Nanobody variants against a plant autophagy-related protein

Target, an autophagy-related protein from Pentapetalae: MGKATAKRFKEEFTLEQRVQESRDMIAKHPDRVPVVAERYKKSDLPDLDKKKFLVPRDMPVGQFIRTLSGRLGVDPGKAMFVFVGNTLPQISSTIESVYNSYKEEDGFLYMCYGTENTFGSL

Starting nanobody, numbered sequentially like the target: QVQLVESGGGLVQAGGSLRLSCAASGITLSTYFTGWYRQAPGKERELVAGIFAGNGTTYYADSVKGRFTISRDNAKNTVYLQMNSLKPEDTAVYYCAARDLGDEDEEYWGQGTQVTVSS

A model of the two together, with the target as the first chain:
């Protein structure tokens, strides 16, 4: 919370821009899905400098969390989570299954990341 | 109008059990993150247990794992906290809250129910 607030992806881009971007991403890489990952607002983690990801369809959620954790430099002893809306996807689910269930009208899957401390400060 | 009503608190001896209920009106709990929070005098409010929307993945604070169980009855629009093996340190006012974890920062709180665990 002491860090400068970054603009959310949806605040930065119009619906039309986001639809065009996700379509372009999928056309270029049909074996992947477009994901936007952003910090949960009450998390003490830093914002990612890059929010857009092309994630392999068969990647488990748990592996994507490890990728985010590495980029953020999260201490090895801290559990990291991602939310999709009000749901917590299972770490064994594939990114494709989560994408198909929860992608938004603009063609992106939106995830928020946080730590176990985030639950306590909810 | 949204309303969350907690019940089931009271005085219980250490090692005993209580079941808290949180009945909601004006919202559908299964579409929110619902949590049980507690606050002891002089301490900050802390999340004790939570249940996520949809399939209802649960979360528990380390201090209550294995002793407390959160559950949701969608037909009754009610969330429960089964508290077993109670300890004096569980003494607090317990609150139910329904929260939207997205950008809109929507949250609703009950008025709380006192749980007192005597030795």

All structures and binding outcomes here are computed predictions, with no affinity measurements behind them.

Mutating binder Phe52 to Tyr, in CDR2, weakens predicted binding. The phenylalanine lies against target Phe83, Thr87, Leu88 and Phe119, whereas the variant cannot be placed reliably. The added hydroxyl may be unwelcome in this largely nonpolar patch. The starting design remains the parent sequence.

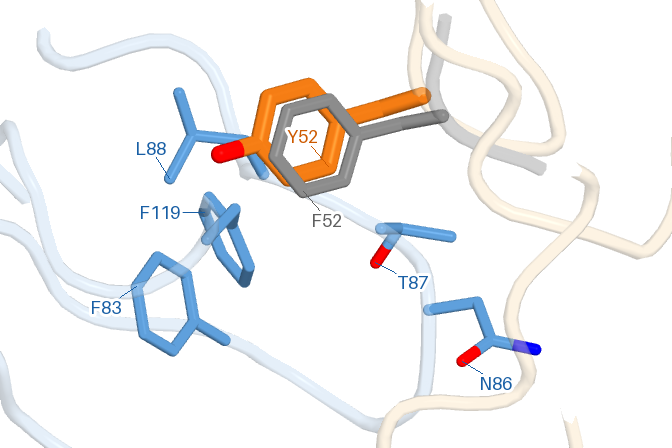
Binder Phe52 to Tyr near target Phe83, Leu88 and Phe119, with the old side chain gray, the new one orange and target residues blue. These views use one predicted model apiece and draw its polar contacts as dashes; only those that persist from model to model count as bonds in the text.

Gly102 to Asn, in CDR3, gives a better predicted binder. The glycine backbone hydrogen-bonds to target Lys41; asparagine instead bonds to the backbone of target Gly85, while binder Tyr59 loses contact with target Glu116. The short amide probably helps anchor CDR3 to this target loop. This variant becomes the parent sequence.

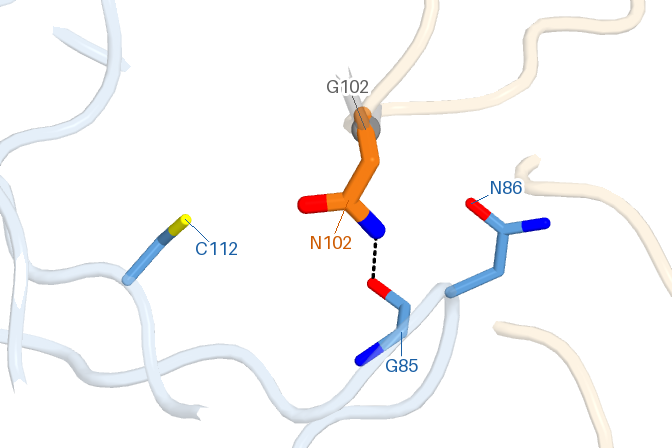
Binder Gly102 to Asn, with target Gly85, Asn86 and Cys112.

With Arg99 to Gly and Asp100 to Asn in CDR3, predicted binding is weaker. Arg99, despite the nearby positive charge of target Lys42, rests against the target's terminal Leu122 and hydrogen-bonds to its backbone. Glycine barely reaches it, and binder Tyr37 moves its hydrogen bond from Leu122 to target Phe119. Position 100 only grazes the target either way, so losing arginine is the likelier cause.

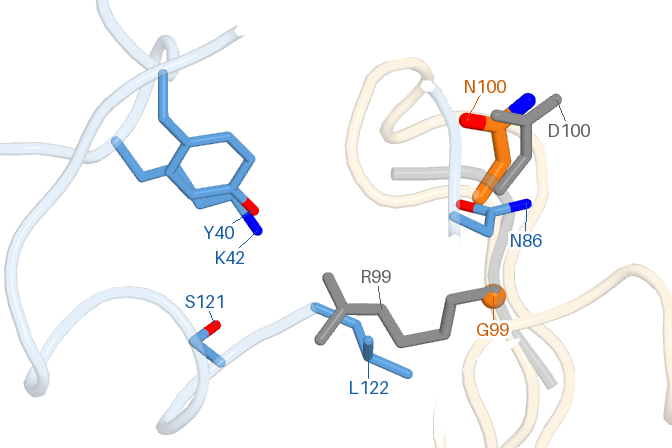
Binder Arg99 to Gly and Asp100 to Asn, with target Lys42, Asn86 and Leu122.

Phe52 to Val with Leu101 to Glu makes a much poorer predicted binder, with no dependable binding geometry. In the parent sequence, CDR3's Leu101 contacts target Phe83 and Leu122, beside the patch Phe52 covers. Shrinking one hydrophobic group and putting a charge in place of the other could each be costly.

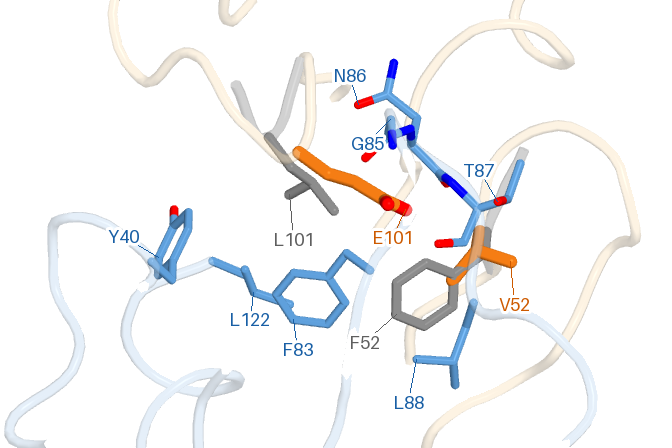
Binder Phe52 to Val and Leu101 to Glu, laid onto the earlier design's pose, with target Phe83, Leu88 and Leu122.

Combining Phe33 to Leu in CDR1 with Arg99 to Glu and Asp100 to Asn greatly weakens predicted binding. The binder shifts, forming salt bridges from Glu99 to target Lys42 and from Glu104 to target Arg8. However, positions 33, 37 and 99 all release target Leu122, and Asn102 loses its bond to target Gly85. The new charge pairs apparently cannot replace those anchors.

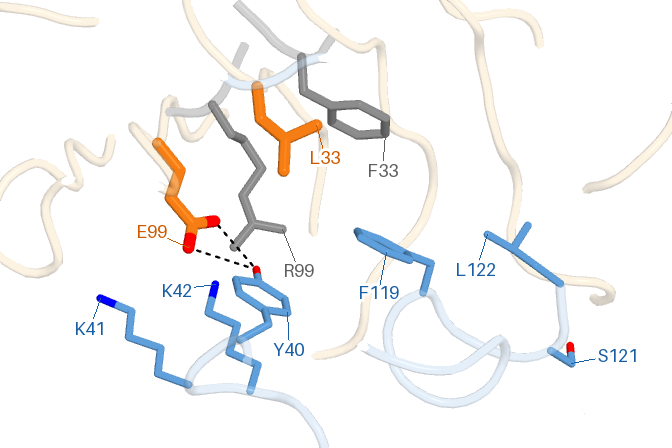
Binder Phe33 to Leu and Arg99 to Glu, with target Tyr40, Lys42 and Leu122.

Asp103 to Asn leaves predicted binding essentially unchanged. This CDR3 aspartate pairs with target Arg8 in the starting design, but in the current parent sequence it has no persistent partner, and neither does asparagine. Its charge seems dispensable, and the mutation is not kept.

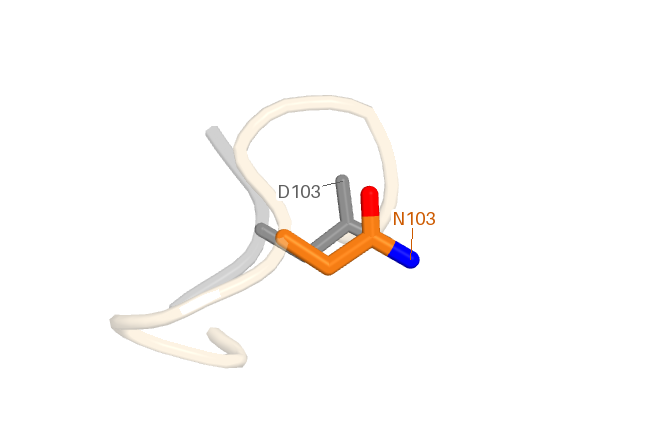
Binder Asp103 to Asn, with no target residue near enough to draw.

Ala53 to His, Arg99 to Tyr and Leu101 to Gln together yield a far poorer predicted binder, whose position is uncertain. Ala53 in CDR2 sits against target Asn86, with a hydrogen bond between their backbones. Histidine might crowd that approach, while the other mutations replace side chains holding target Leu122. Their effects cannot be separated.

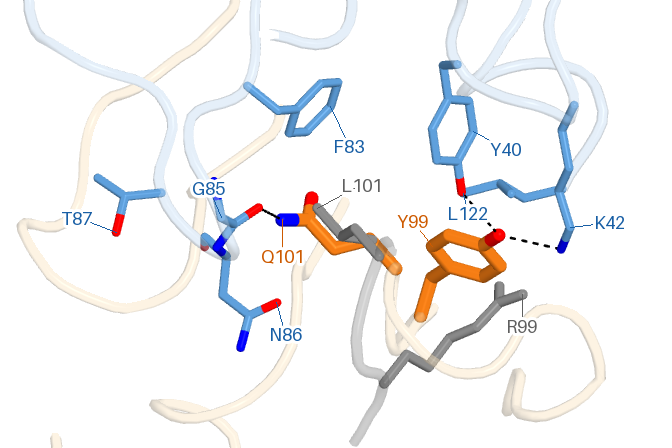
Binder Arg99 to Tyr and Leu101 to Gln, with target Phe83, Asn86 and Leu122.

Tyr59 to Trp with Arg99 to Lys strengthens predicted binding. In CDR2, the larger ring keeps tyrosine's contact with target Phe119 and extends to Gly120 in the same helix. Lysine preserves arginine's interactions with target Leu122, which binder Phe52 now also reaches. Either mutation could supply the gain, and both enter the parent sequence.

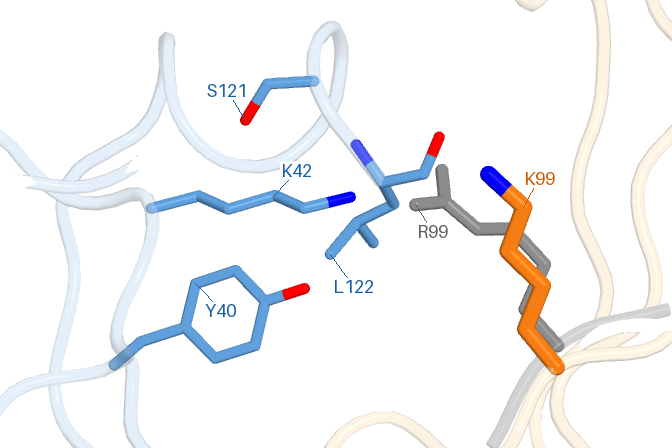
Binder Arg99 to Lys, with target Tyr40, Lys42 and Leu122.

A variant carrying Leu101 to Phe, Asp103 to Tyr and Glu104 to Asp is a poorer predicted binder. Phe101 meets target Leu122, and Tyr103 gains contacts with target Arg8, Lys10, Glu38 and Tyr110. But the shorter Asp104 leaves target Lys41, and binder Thr57 and Asn102 lose their hydrogen bonds to the backbones of target Leu88 and Gly85. These losses may outweigh the added surface.

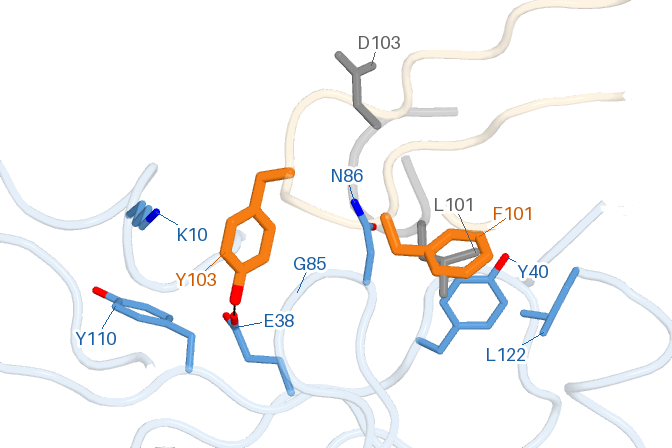
Binder Leu101 to Phe and Asp103 to Tyr, with target Glu38, Tyr110 and Leu122.

Predicted binding stays about level with Thr57 to Val and Trp59 to Asp, both in CDR2. Valine still touches target Leu88 but lacks the hydroxyl to bond with it, and aspartate reaches target Phe119 but not Gly120. Binder Phe52 loses target Phe83 and Phe119, while Leu101 and Leu47 respectively pick them up, perhaps compensating. The parent sequence stands.

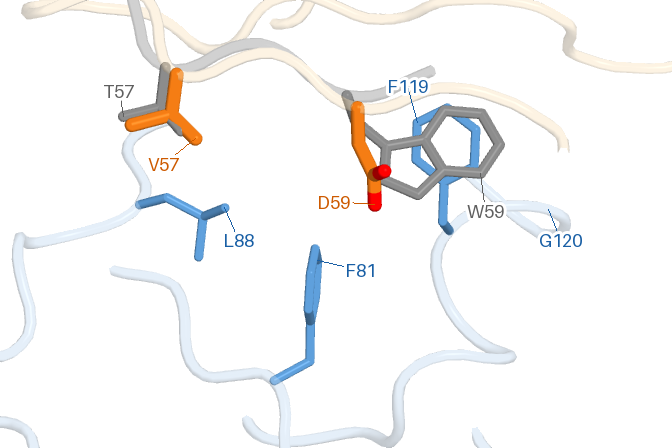
Binder Thr57 to Val and Trp59 to Asp, with target Leu88, Phe119 and Gly120.

Trp59 to Leu alone gives weaker predicted binding. Leucine retains target Phe119 but not Gly120, binder Phe52 loses target Leu122, and Thr57 loses its hydrogen bond. Since the smaller Asp59 is tolerated alongside Val57, size alone does not explain this result.

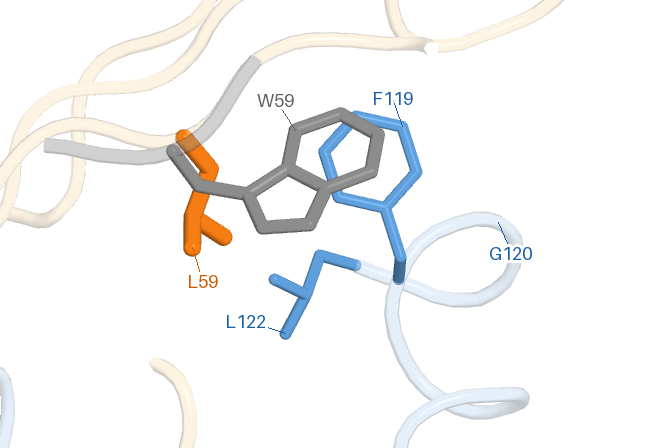
Binder Trp59 to Leu, with target Phe119, Gly120 and Leu122.

Phe52 to Trp, together with Thr57 to Val and Trp59 to Asp, produces a better predicted binder. Trp52 gives up target Phe119 but adds Phe81 and Asn86, keeping Phe83, Thr87, Leu88 and Leu122. Binder Asp59 and Leu47 cover Phe119. The other two mutations are neutral as a pair, so the gain points to Trp52, whose broad ring probably fills the hydrophobic patch better. All three join the parent sequence.

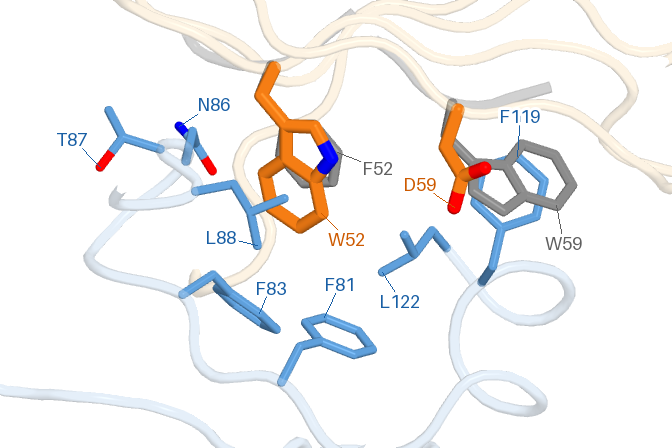
Binder Phe52 to Trp and Trp59 to Asp, with target Phe81, Phe83, Leu88 and Phe119.

Predicted binding is much weaker with Phe33 to Ile, Asp100 to Tyr and Glu104 to Asn. Ile33 keeps target Leu122, and both it and Tyr100 lie against target Asn86. However, neutral Asn104 cannot keep glutamate's salt bridge to target Lys41, and Asn102 loses its bond to target Gly85. A loosened CDR3 is plausible, though no single mutation can be blamed.

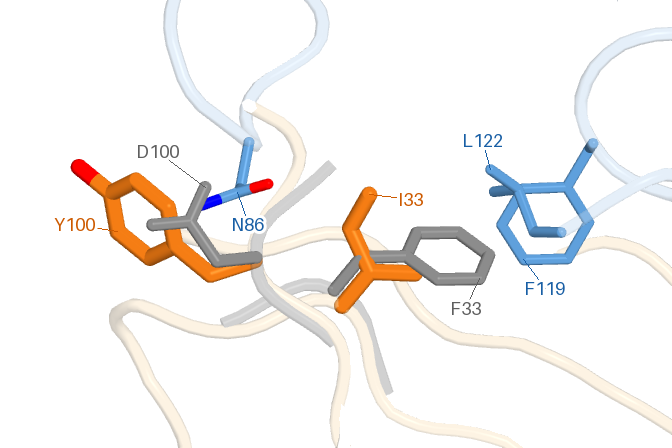
Binder Phe33 to Ile and Asp100 to Tyr, with target Asn86, Phe119 and Leu122.

Gly50 to Tyr and Gly54 to Arg in CDR2, plus Asn102 to Lys, make a poorer predicted binder. Tyr50 and Arg54 gain contact with target Phe119 and Tyr102, respectively. Meanwhile, Lys102 drops the bond to target Gly85, and Trp52 loses target Phe81 and Leu122, possibly displaced by the added bulk nearby.

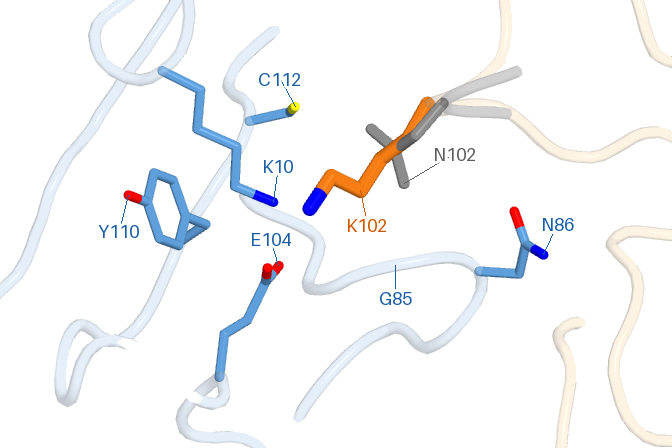
Binder Asn102 to Lys, with target Gly85, Asn86 and Tyr110.

Lys99 to Leu on its own sharply weakens predicted binding. Leucine removes the like-charge proximity to target Lys42, but cannot donate lysine's hydrogen bond to target Leu122 and only brushes that residue. A long, positive side chain seems important here, perhaps because the target chain ends in a negative carboxylate.

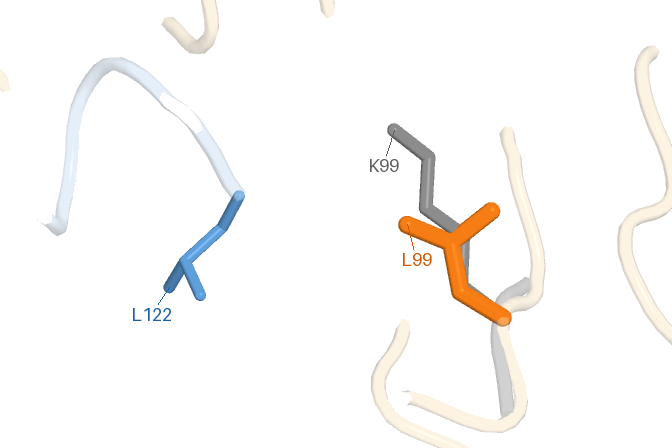
Binder Lys99 to Leu, with target Leu122.

Asp100 to Tyr, Leu101 to Ser and Asn102 to Gln give a much poorer predicted binder that finds no reliable placement. Serine lacks leucine's hydrophobic reach toward target Phe83 and Leu122, and glutamine may be too long to reproduce the bond to target Gly85. Tyr100's share is unresolved.

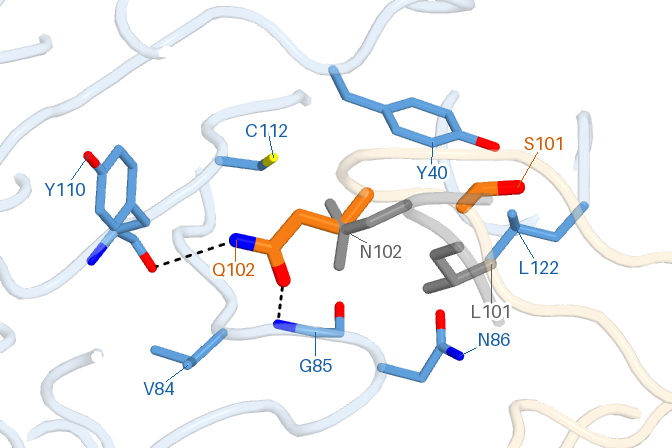
Binder Leu101 to Ser and Asn102 to Gln, with target Gly85, Asn86 and Leu122.

Gly50 to Phe with Asp59 to Ser lowers predicted binding. Unlike glycine, Phe50 presses against target Phe119 and Leu122, but Ser59 largely withdraws from Phe119 and Trp52 loses Leu122. As with Tyr50, a ring here may compete with Trp52 for space.

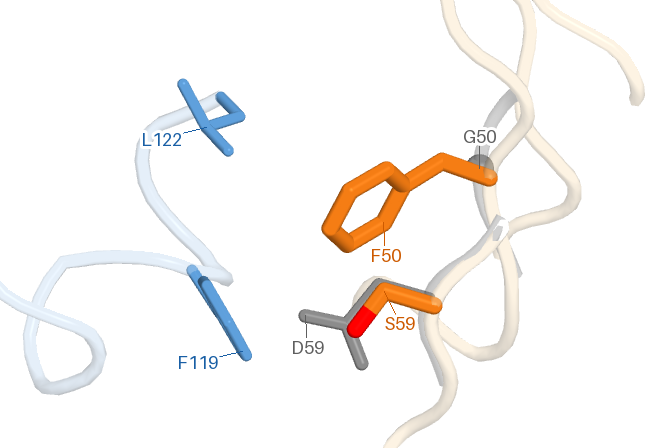
Binder Gly50 to Phe and Asp59 to Ser, with target Phe119 and Leu122.

The best design carries Phe52 to Trp, Thr57 to Val, Tyr59 to Asp, Arg99 to Lys and Gly102 to Asn. It is a far better predicted binder than the starting design, with a confidently modelled interface.

Final sequence: QVQLVESGGGLVQAGGSLRLSCAASGITLSTYFTGWYRQAPGKERELVAGIWAGNGVTDYADSVKGRFTISRDNAKNTVYLQMNSLKPEDTAVYYCAAKDLNDEDEEYWGQGTQVTVSS

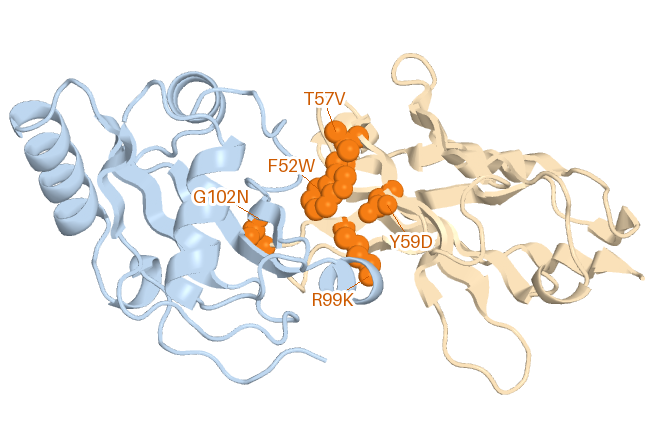
The final complex, with the target pale blue, the binder pale orange and side chains that differ from the start as orange spheres.

The predictions favor a large nonpolar ring at binder position 52, with tryptophan best among those tried, covering target Phe81, Phe83 and Leu88. Hydrophobic Phe33, Leu47, Val57 and Leu101 complete the cover over target Phe83, Leu88, Phe119 and Leu122. Position 59 borders Phe119 and accepts tryptophan or aspartate, depending on its neighbors.

Polar anchors surround this core. The models favor lysine or arginine at binder position 99, bonding to target Leu122 alongside framework Tyr37, and asparagine at 102 for the backbone of target Gly85. The backbones of binder Thr31, Ala53 and Leu101 hold target Asn86, and binder Glu104 pairs with target Lys41.

The predictions argue against tyrosine at binder position 52 and against removing the positive charge at 99. Less certainly, since these mutations come only in combinations, they disfavor polar residues at 101, rings at 50, and replacing Phe33, Asn102 or Glu104. Extra contacts do not improve predicted binding when they cost the hold on target Gly85 or Leu122.